# Shaping a nanobody against a cupin domain

A tryptophan, flanked by a proline and a histidine along one β-strand, was the landmark of this binding site. The target was the (S)-ureidoglycine aminohydrolase cupin domain-containing protein of *Candidatus* Methylacidithermus pantelleriae, or possibly one domain of it, and the binder was a nanobody. All structures and outcomes here were computed, and none was measured.

Target sequence: MYLRPREREKALKREVHLGFFFPPKEKSRYGIPMSKGVAMKIQVQSHPPKEKLEALQVDQWPIWTKEPSRFPWHYDSSETCYILEGEALVTPLGANESVRIREGDLVHFPAGLSCHWEVVRPIRKRYRLGASPAQEP

Starting nanobody: QVQLVESGGGLVQAGGSLRLSCAASGSISSFNMVGWYRQAPGKQRELVAAIDSDGTTYYADSVKGRFTLSRDNAKNTVYLQMNSLKPEDTAVYYCNVASRPRYWGQGTQVTVSS

Folding the sequences together gives this model.
Amino acid sequence: MYLRPREREKALKREVHLGFFFPPKEKSRYGIPMSKGVAMKIQVQSHPPKEKLEALQVDQWPIWTKEPSRFPWHYDSSETCYILEGEALVTPLGANESVRIREGDLVHFPAGLSCHWEVVRPIRKRYRLGASPAQEP
Amino acid sequence: QVQLVESGGGLVQAGGSLRLSCAASGSISSFNMVGWYRQAPGKQRELVAAIDSDGTTYYADSVKGRFTLSRDNAKNTVYLQMNSLKPEDTAVYYCNVASRPRYWGQGTQVTVSS
């Protein structure tokens, strides 16, 4: 279970710099079928270029830590995070396969996702809450 | 304001059954995902089971096949049916809304005697 600072969300809306968060047609890292109207999958980019991290201003995002544990989570809003340390397995509820996230991964959790987290090694991550690209009128 | 209320705990013999309830009192903005945890004396709180708004469930290995979650969305209530109880299931059981804002209940004691 983790807590996030809530008051820092508006300064981090840089969706144009997060190209891999548009619904990709080629890949799914979990067993949930891709929806045509909404991307409901966890997206992972391992070791993104430093230029991308700088453009996103990841070093200004709040830090969250968690010791090894298991907890459920529902994403009412999307979250993008960069894993500084550790390892977790995140399994969308009902899915057959987990998504592994670990040091060096830039990860996007879509709004509406329900999942189970297992922190395998203590996690340190930088994170930003954001609106999904699919929320426009 | 909003409280989660656990009920249904008690003392039961090994092999017996109990049904726990988790209900929201007051106005709650989200009841999309509810987790059940337990904490035995001297141990860390551990996740037991979870259920989302669609009724999809997760169970810890230690309780699979013995515990069953269900929900009544009209009442904002989740039920944990616990069968084939063992002494090692003895703990305080807590429910929790697993999203923002986070709500915890006060807990209900389950004691399983030999």

Numbering runs sequentially along each chain and follows no antibody scheme. In the starting model, all three of the nanobody's CDR loops and its framework residue L47 met the target around P72, W73 and H74. Each design was made from the running best and compared with it.

## 1. T56S and Y58Q

T56S and Y58Q, placed together in the starting nanobody, shifted predicted binding very unfavorably. In CDR2, T56 had rested on target L93, while Y58 had lain against target H116 and hydrogen-bonded to it and to R70. The variant found no reliable pose. Losing a methyl group and an aromatic ring plausibly removed packing surface, though the two effects could not be separated.

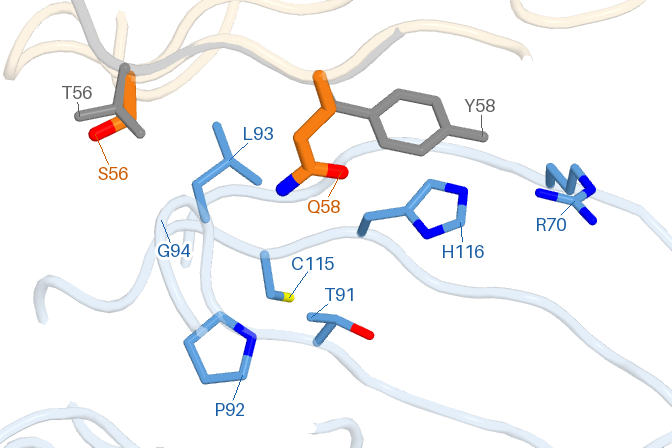
Y58Q and T56S are laid onto the earlier pose near target R70, L93 and H116, with old side chains gray, new ones orange and target residues blue. Throughout, dashed lines are the polar contacts of just the one model drawn; the text goes by what most predictions agree on, which may be fewer bonds.

## 2. S30T and M33L

With S30T and M33L in CDR1, predicted binding went up. Position 30 only grazed target D76, before and after. M33 had contacted target P72, H74, L93 and S114, and leucine gave up L93 while gaining W73. Its compact, branched shape may have suited the strand better, but neither mutation was tested alone. Both were carried forward in the new running best.

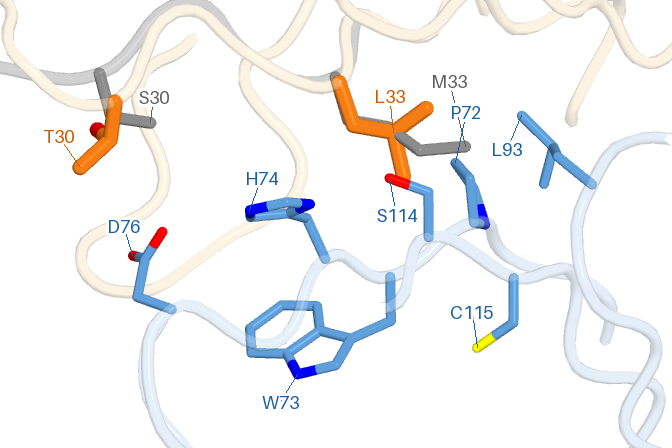
M33L and S30T are shown with target P72, W73, H74, D76 and S114.

## 3. D52G and Y58I

Introducing D52G and Y58I greatly decreased the predicted affinity. In CDR2, D52 had brushed target L93 and S114, and Y58 had packed against and hydrogen-bonded to target H116. No convincing complex emerged. Isoleucine could not supply that bond, and glycine may have loosened the loop, so either could have been responsible.

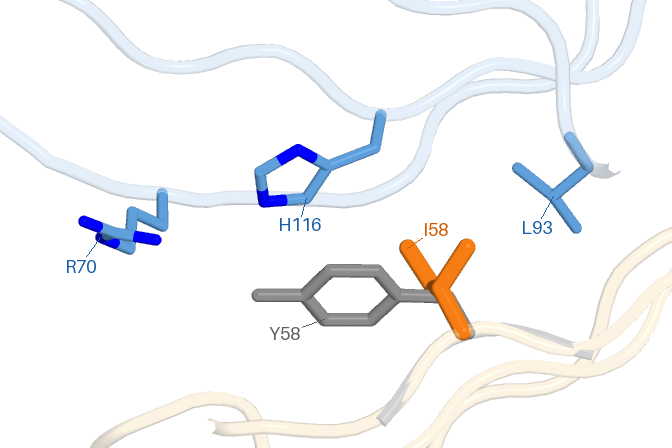
Y58I is overlaid on the earlier pose beside target R70, L93 and H116.

## 4. N32D

N32D was expected to make binding much weaker. The CDR1 asparagine had lain against target H74 and hydrogen-bonded to it, whereas the variant had no dependable placement. Aspartate has nearly the same shape, but it lacks the amide's hydrogen-bond donor and carries a negative charge, which nearby target D76 probably repelled.

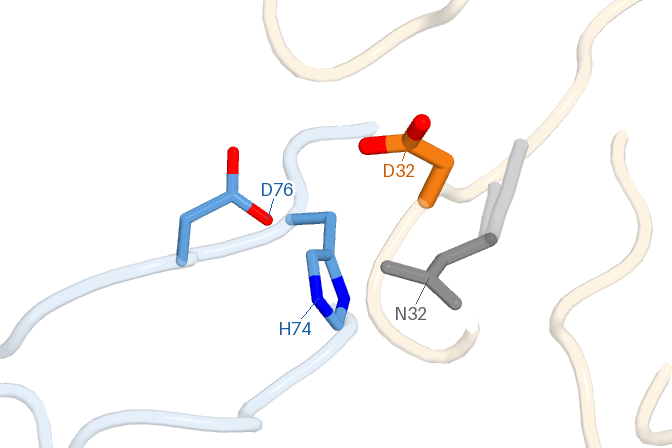
N32D is laid onto the earlier pose next to target H74 and D76.

## 5. L33F

Upon L33F, the modelled complex formed far less readily. The CDR1 leucine had nestled among target P72, W73, H74 and S114, and with phenylalanine the nanobody failed to settle. A space that accepted methionine and leucine was probably too tight for a rigid ring.

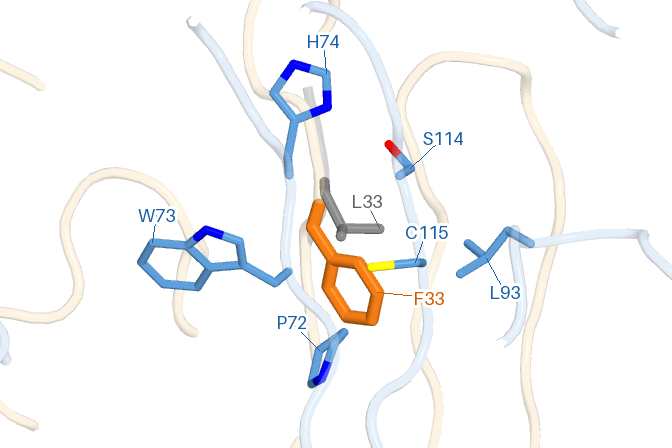
L33F is superimposed on the earlier pose among target P72, W73, H74 and S114.

## 6. G35E and S99V

G35E and S99V moved predicted binding sharply in the unfavorable direction. G35, in CDR1, had just reached target P72, and S99, in CDR3, had rested on target H74. No trustworthy pose remained. Glutamate may have forced bulk and charge against the proline, or branched valine may have crowded the histidine.

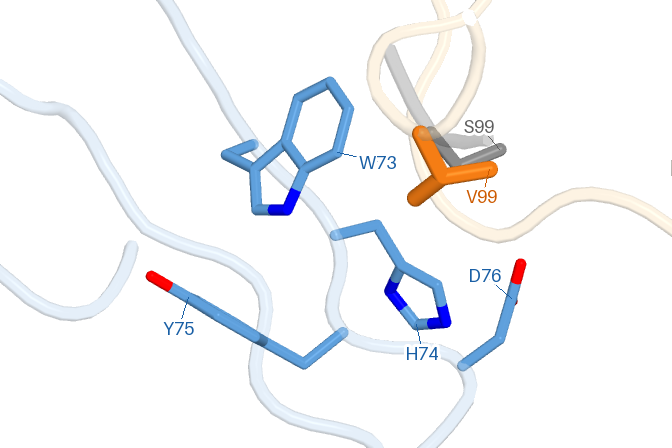
S99V is laid onto the earlier pose near target W73, H74 and D76.

## 7. S99Y

With S99Y, predicted binding dropped steeply. Serine's contact with target H74 gave way to an uncertain placement of the whole nanobody. Tyrosine kept a hydroxyl but held it at the end of a large ring, which suggested that CDR3 had little spare room here.

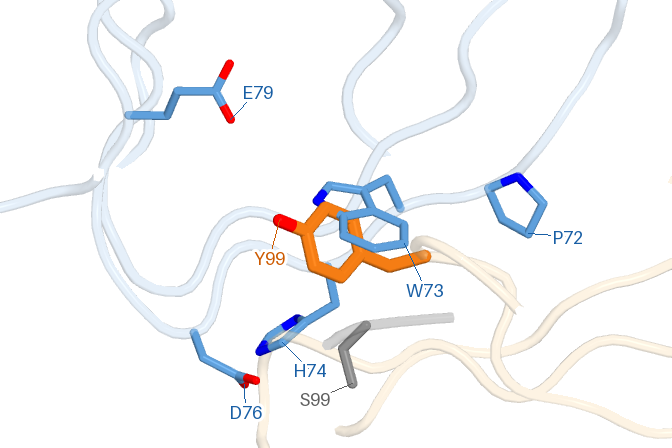
S99Y is overlaid on the earlier pose with target W73, H74 and D76.

## 8. R102K

Introducing R102K greatly reduced the computed affinity. The CDR3 arginine had packed against target W73, but lysine only skimmed W73 and P72. Nanobody Y37 picked up a contact with target P72, evidently without compensating. Since the positive charge was preserved, shape probably mattered: a flat end group can lie against a tryptophan ring in a way that lysine's tip cannot.

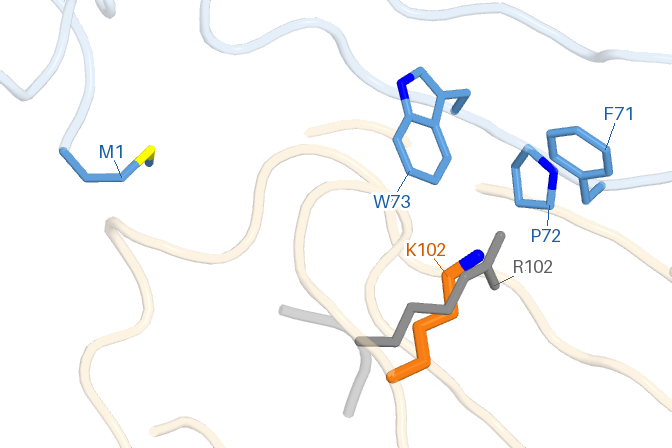
R102K is shown beside target F71, P72 and W73.

## 9. D52E

D52E was expected to weaken binding considerably. The CDR2 aspartate had made only light contact with target L93 and S114, yet glutamate left no credible pose. The extra methylene may have pushed the charge into an awkward spot, but those faint contacts did not explain so large a loss.

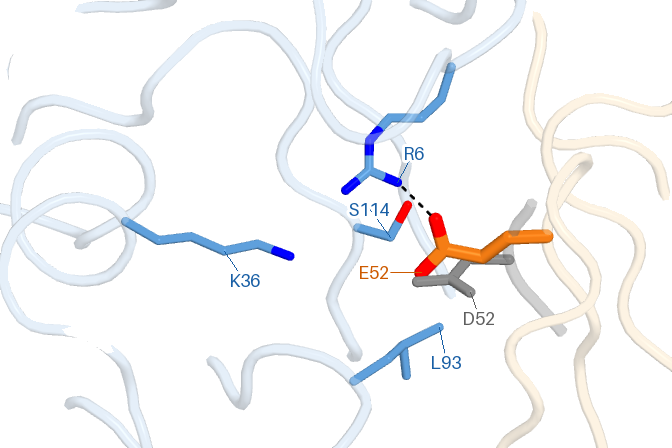
D52E is shown with target L93 and S114, along with R6 and K36.

## 10. S99G

Upon S99G, the complex was predicted to form much less readily. Where serine had packed on target H74, glycine merely brushed W73 and H74. Nanobody Y37 gained contact with target P72, but neighboring A98 lost its backbone-to-backbone hydrogen bond with target H74. With tyrosine also faring poorly, position 99 seemed to need a small side chain that could steady CDR3 without crowding it.

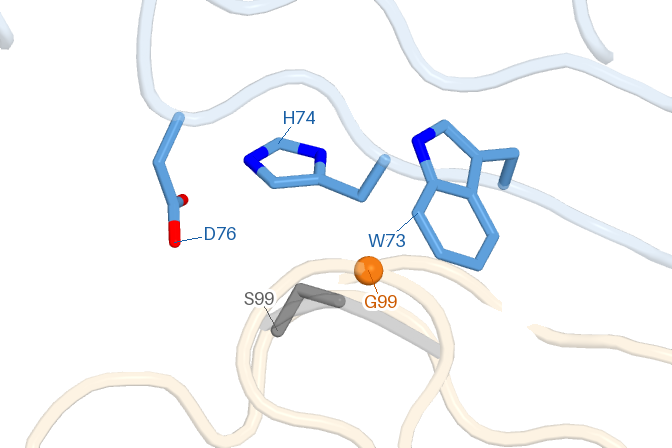
S99G is shown near target W73, H74 and D76.

## 11. T56P

T56P, placed in the running best, shifted predicted binding strongly for the worse. Threonine had leaned on target L93, but the variant adopted a different pose, with the backbone of P56 hydrogen-bonded to target R128. Proline restricts backbone geometry and may have bent CDR2 out of its earlier fit.

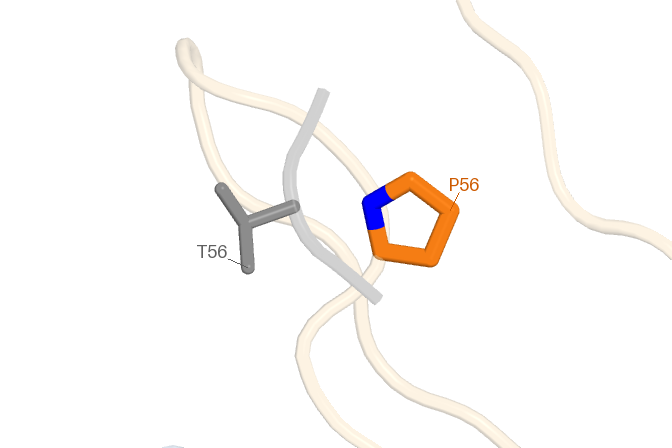
T56P is shown with the old binder laid onto the new pose, with no target residue close enough to draw.

## 12. T30I

With T30I, predicted binding fell a long way. The CDR1 threonine had scarcely reached target D76, yet isoleucine left the nanobody without a reliable pose. Serine and threonine both offered a hydroxyl that may have suited this polar edge, although the contacts gave little explanation.

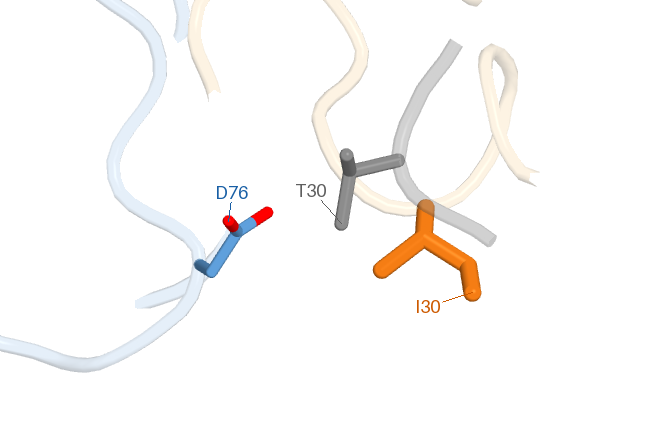
T30I is laid onto the earlier pose near target D76.

## 13. P101R

Introducing P101R severely decreased the predicted affinity. P101 had no persistent contact with the target, and the variant had no convincing pose, so contacts could not account for the result. The proline may have held CDR3 in a shape that positioned its neighbors.

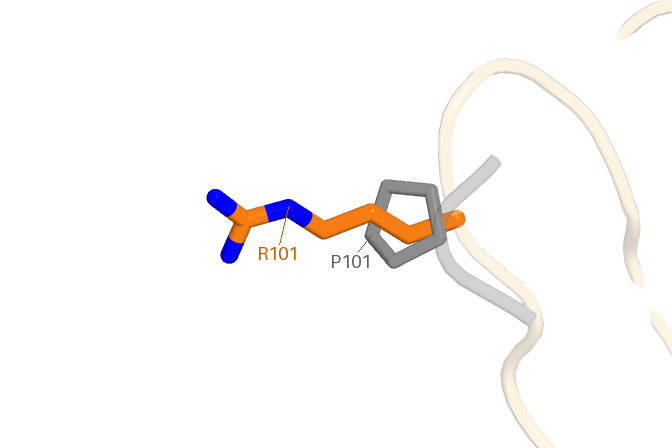
P101R is overlaid on the earlier pose, with no target residue near enough to draw.

## 14. A50W and A98F

A50W and A98F were expected to make binding far weaker. A50 in CDR2 and A98 in CDR3 had both sat against target P72, and A98 had also made the backbone hydrogen bond to target H74. No dependable complex was found. One or both rings probably blocked the close approach that the methyl groups had allowed.

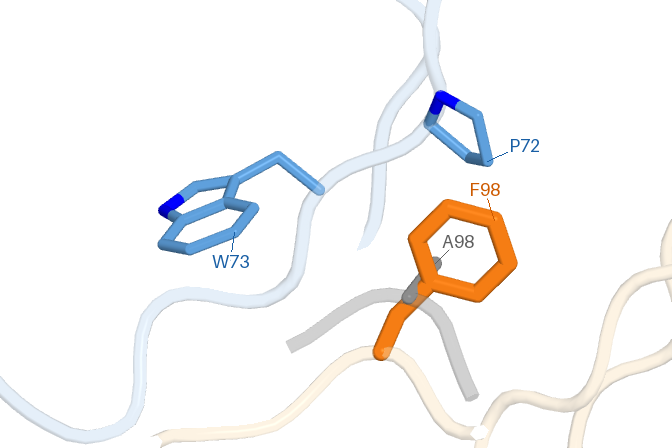
A98F is shown with target P72 and W73.

## 15. T56R

Upon T56R, the modelled complex formed more readily. Threonine had packed on target L93, while arginine covered both L93 and G94, and nanobody D52 now packed against target S114. The long side chain probably lay along this target loop with its charge left in solvent. T56R was carried forward in the new running best.

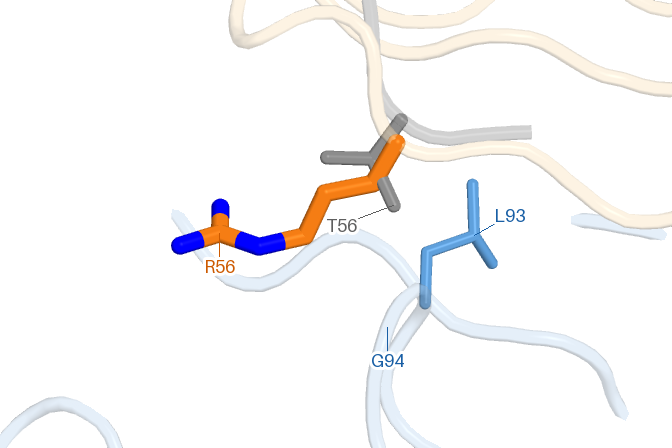
T56R is shown against target L93 and G94.

## 16. R102Q

R102Q shifted predicted binding favorably. In the running best, R102 had packed on target W73 and hydrogen-bonded to the backbone of target P72. Glutamine lost that bond but kept the packing, and nanobody A98 gained contact with W73. Its amide is flat like arginine's end group, and the shorter, neutral side chain may have let CDR3 settle closer. R102Q was kept.

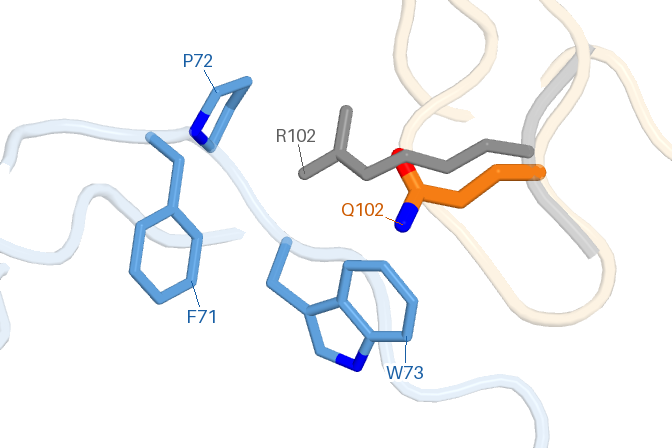
R102Q is shown beside target F71, P72 and W73.

## What the predictions favored

The best design overall carried S30T, M33L, T56R and R102Q. Its predicted binding was far better than the starting nanobody's, and its interface was modelled with confidence.

Final nanobody: QVQLVESGGGLVQAGGSLRLSCAASGSISTFNLVGWYRQAPGKQRELVAAIDSDGRTYYADSVKGRFTLSRDNAKNTVYLQMNSLKPEDTAVYYCNVASRPQYWGQGTQVTVSS

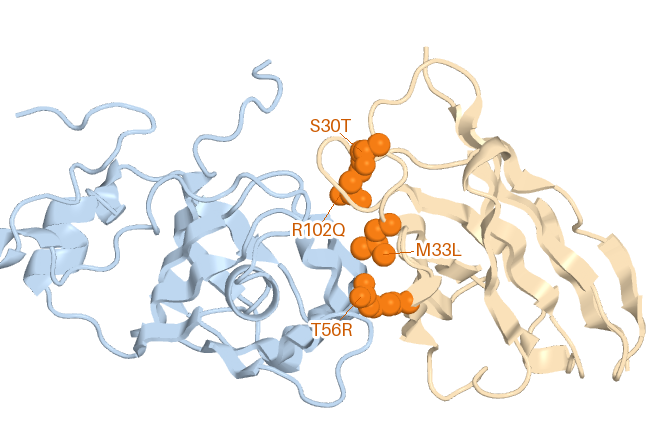
The final complex is shown with the target pale blue, the binder pale orange and the side chains that differ from the start as orange spheres.

The predictions favored a close fit along target P72, W73 and H74. On the nanobody, that meant a medium aliphatic side chain at 33, small ones at 50 and 98, and serine at 99 beside the backbone hydrogen bond from A98 to target H74. A neutral amide suited both position 32, against target H74, and position 102, against target W73. Nanobody L47 covered target R70 to P72, while R100 reached target W73 and L129.

On the CDR2 side, the models favored a long side chain at 56 across target L93 and G94, and retained D52 and Y58, the latter bonded to target H116. Y58 and the two alanines were changed only in paired mutations, so their individual importance remained less certain.

The predictions argued against large rings at binder positions 33 and 99, a negative charge at 32, glycine at 99, proline at 56 and even the conservative swaps D52E and R102K. They also favored keeping a small polar residue at 30 and proline at 101, although these made little or no contact with the target.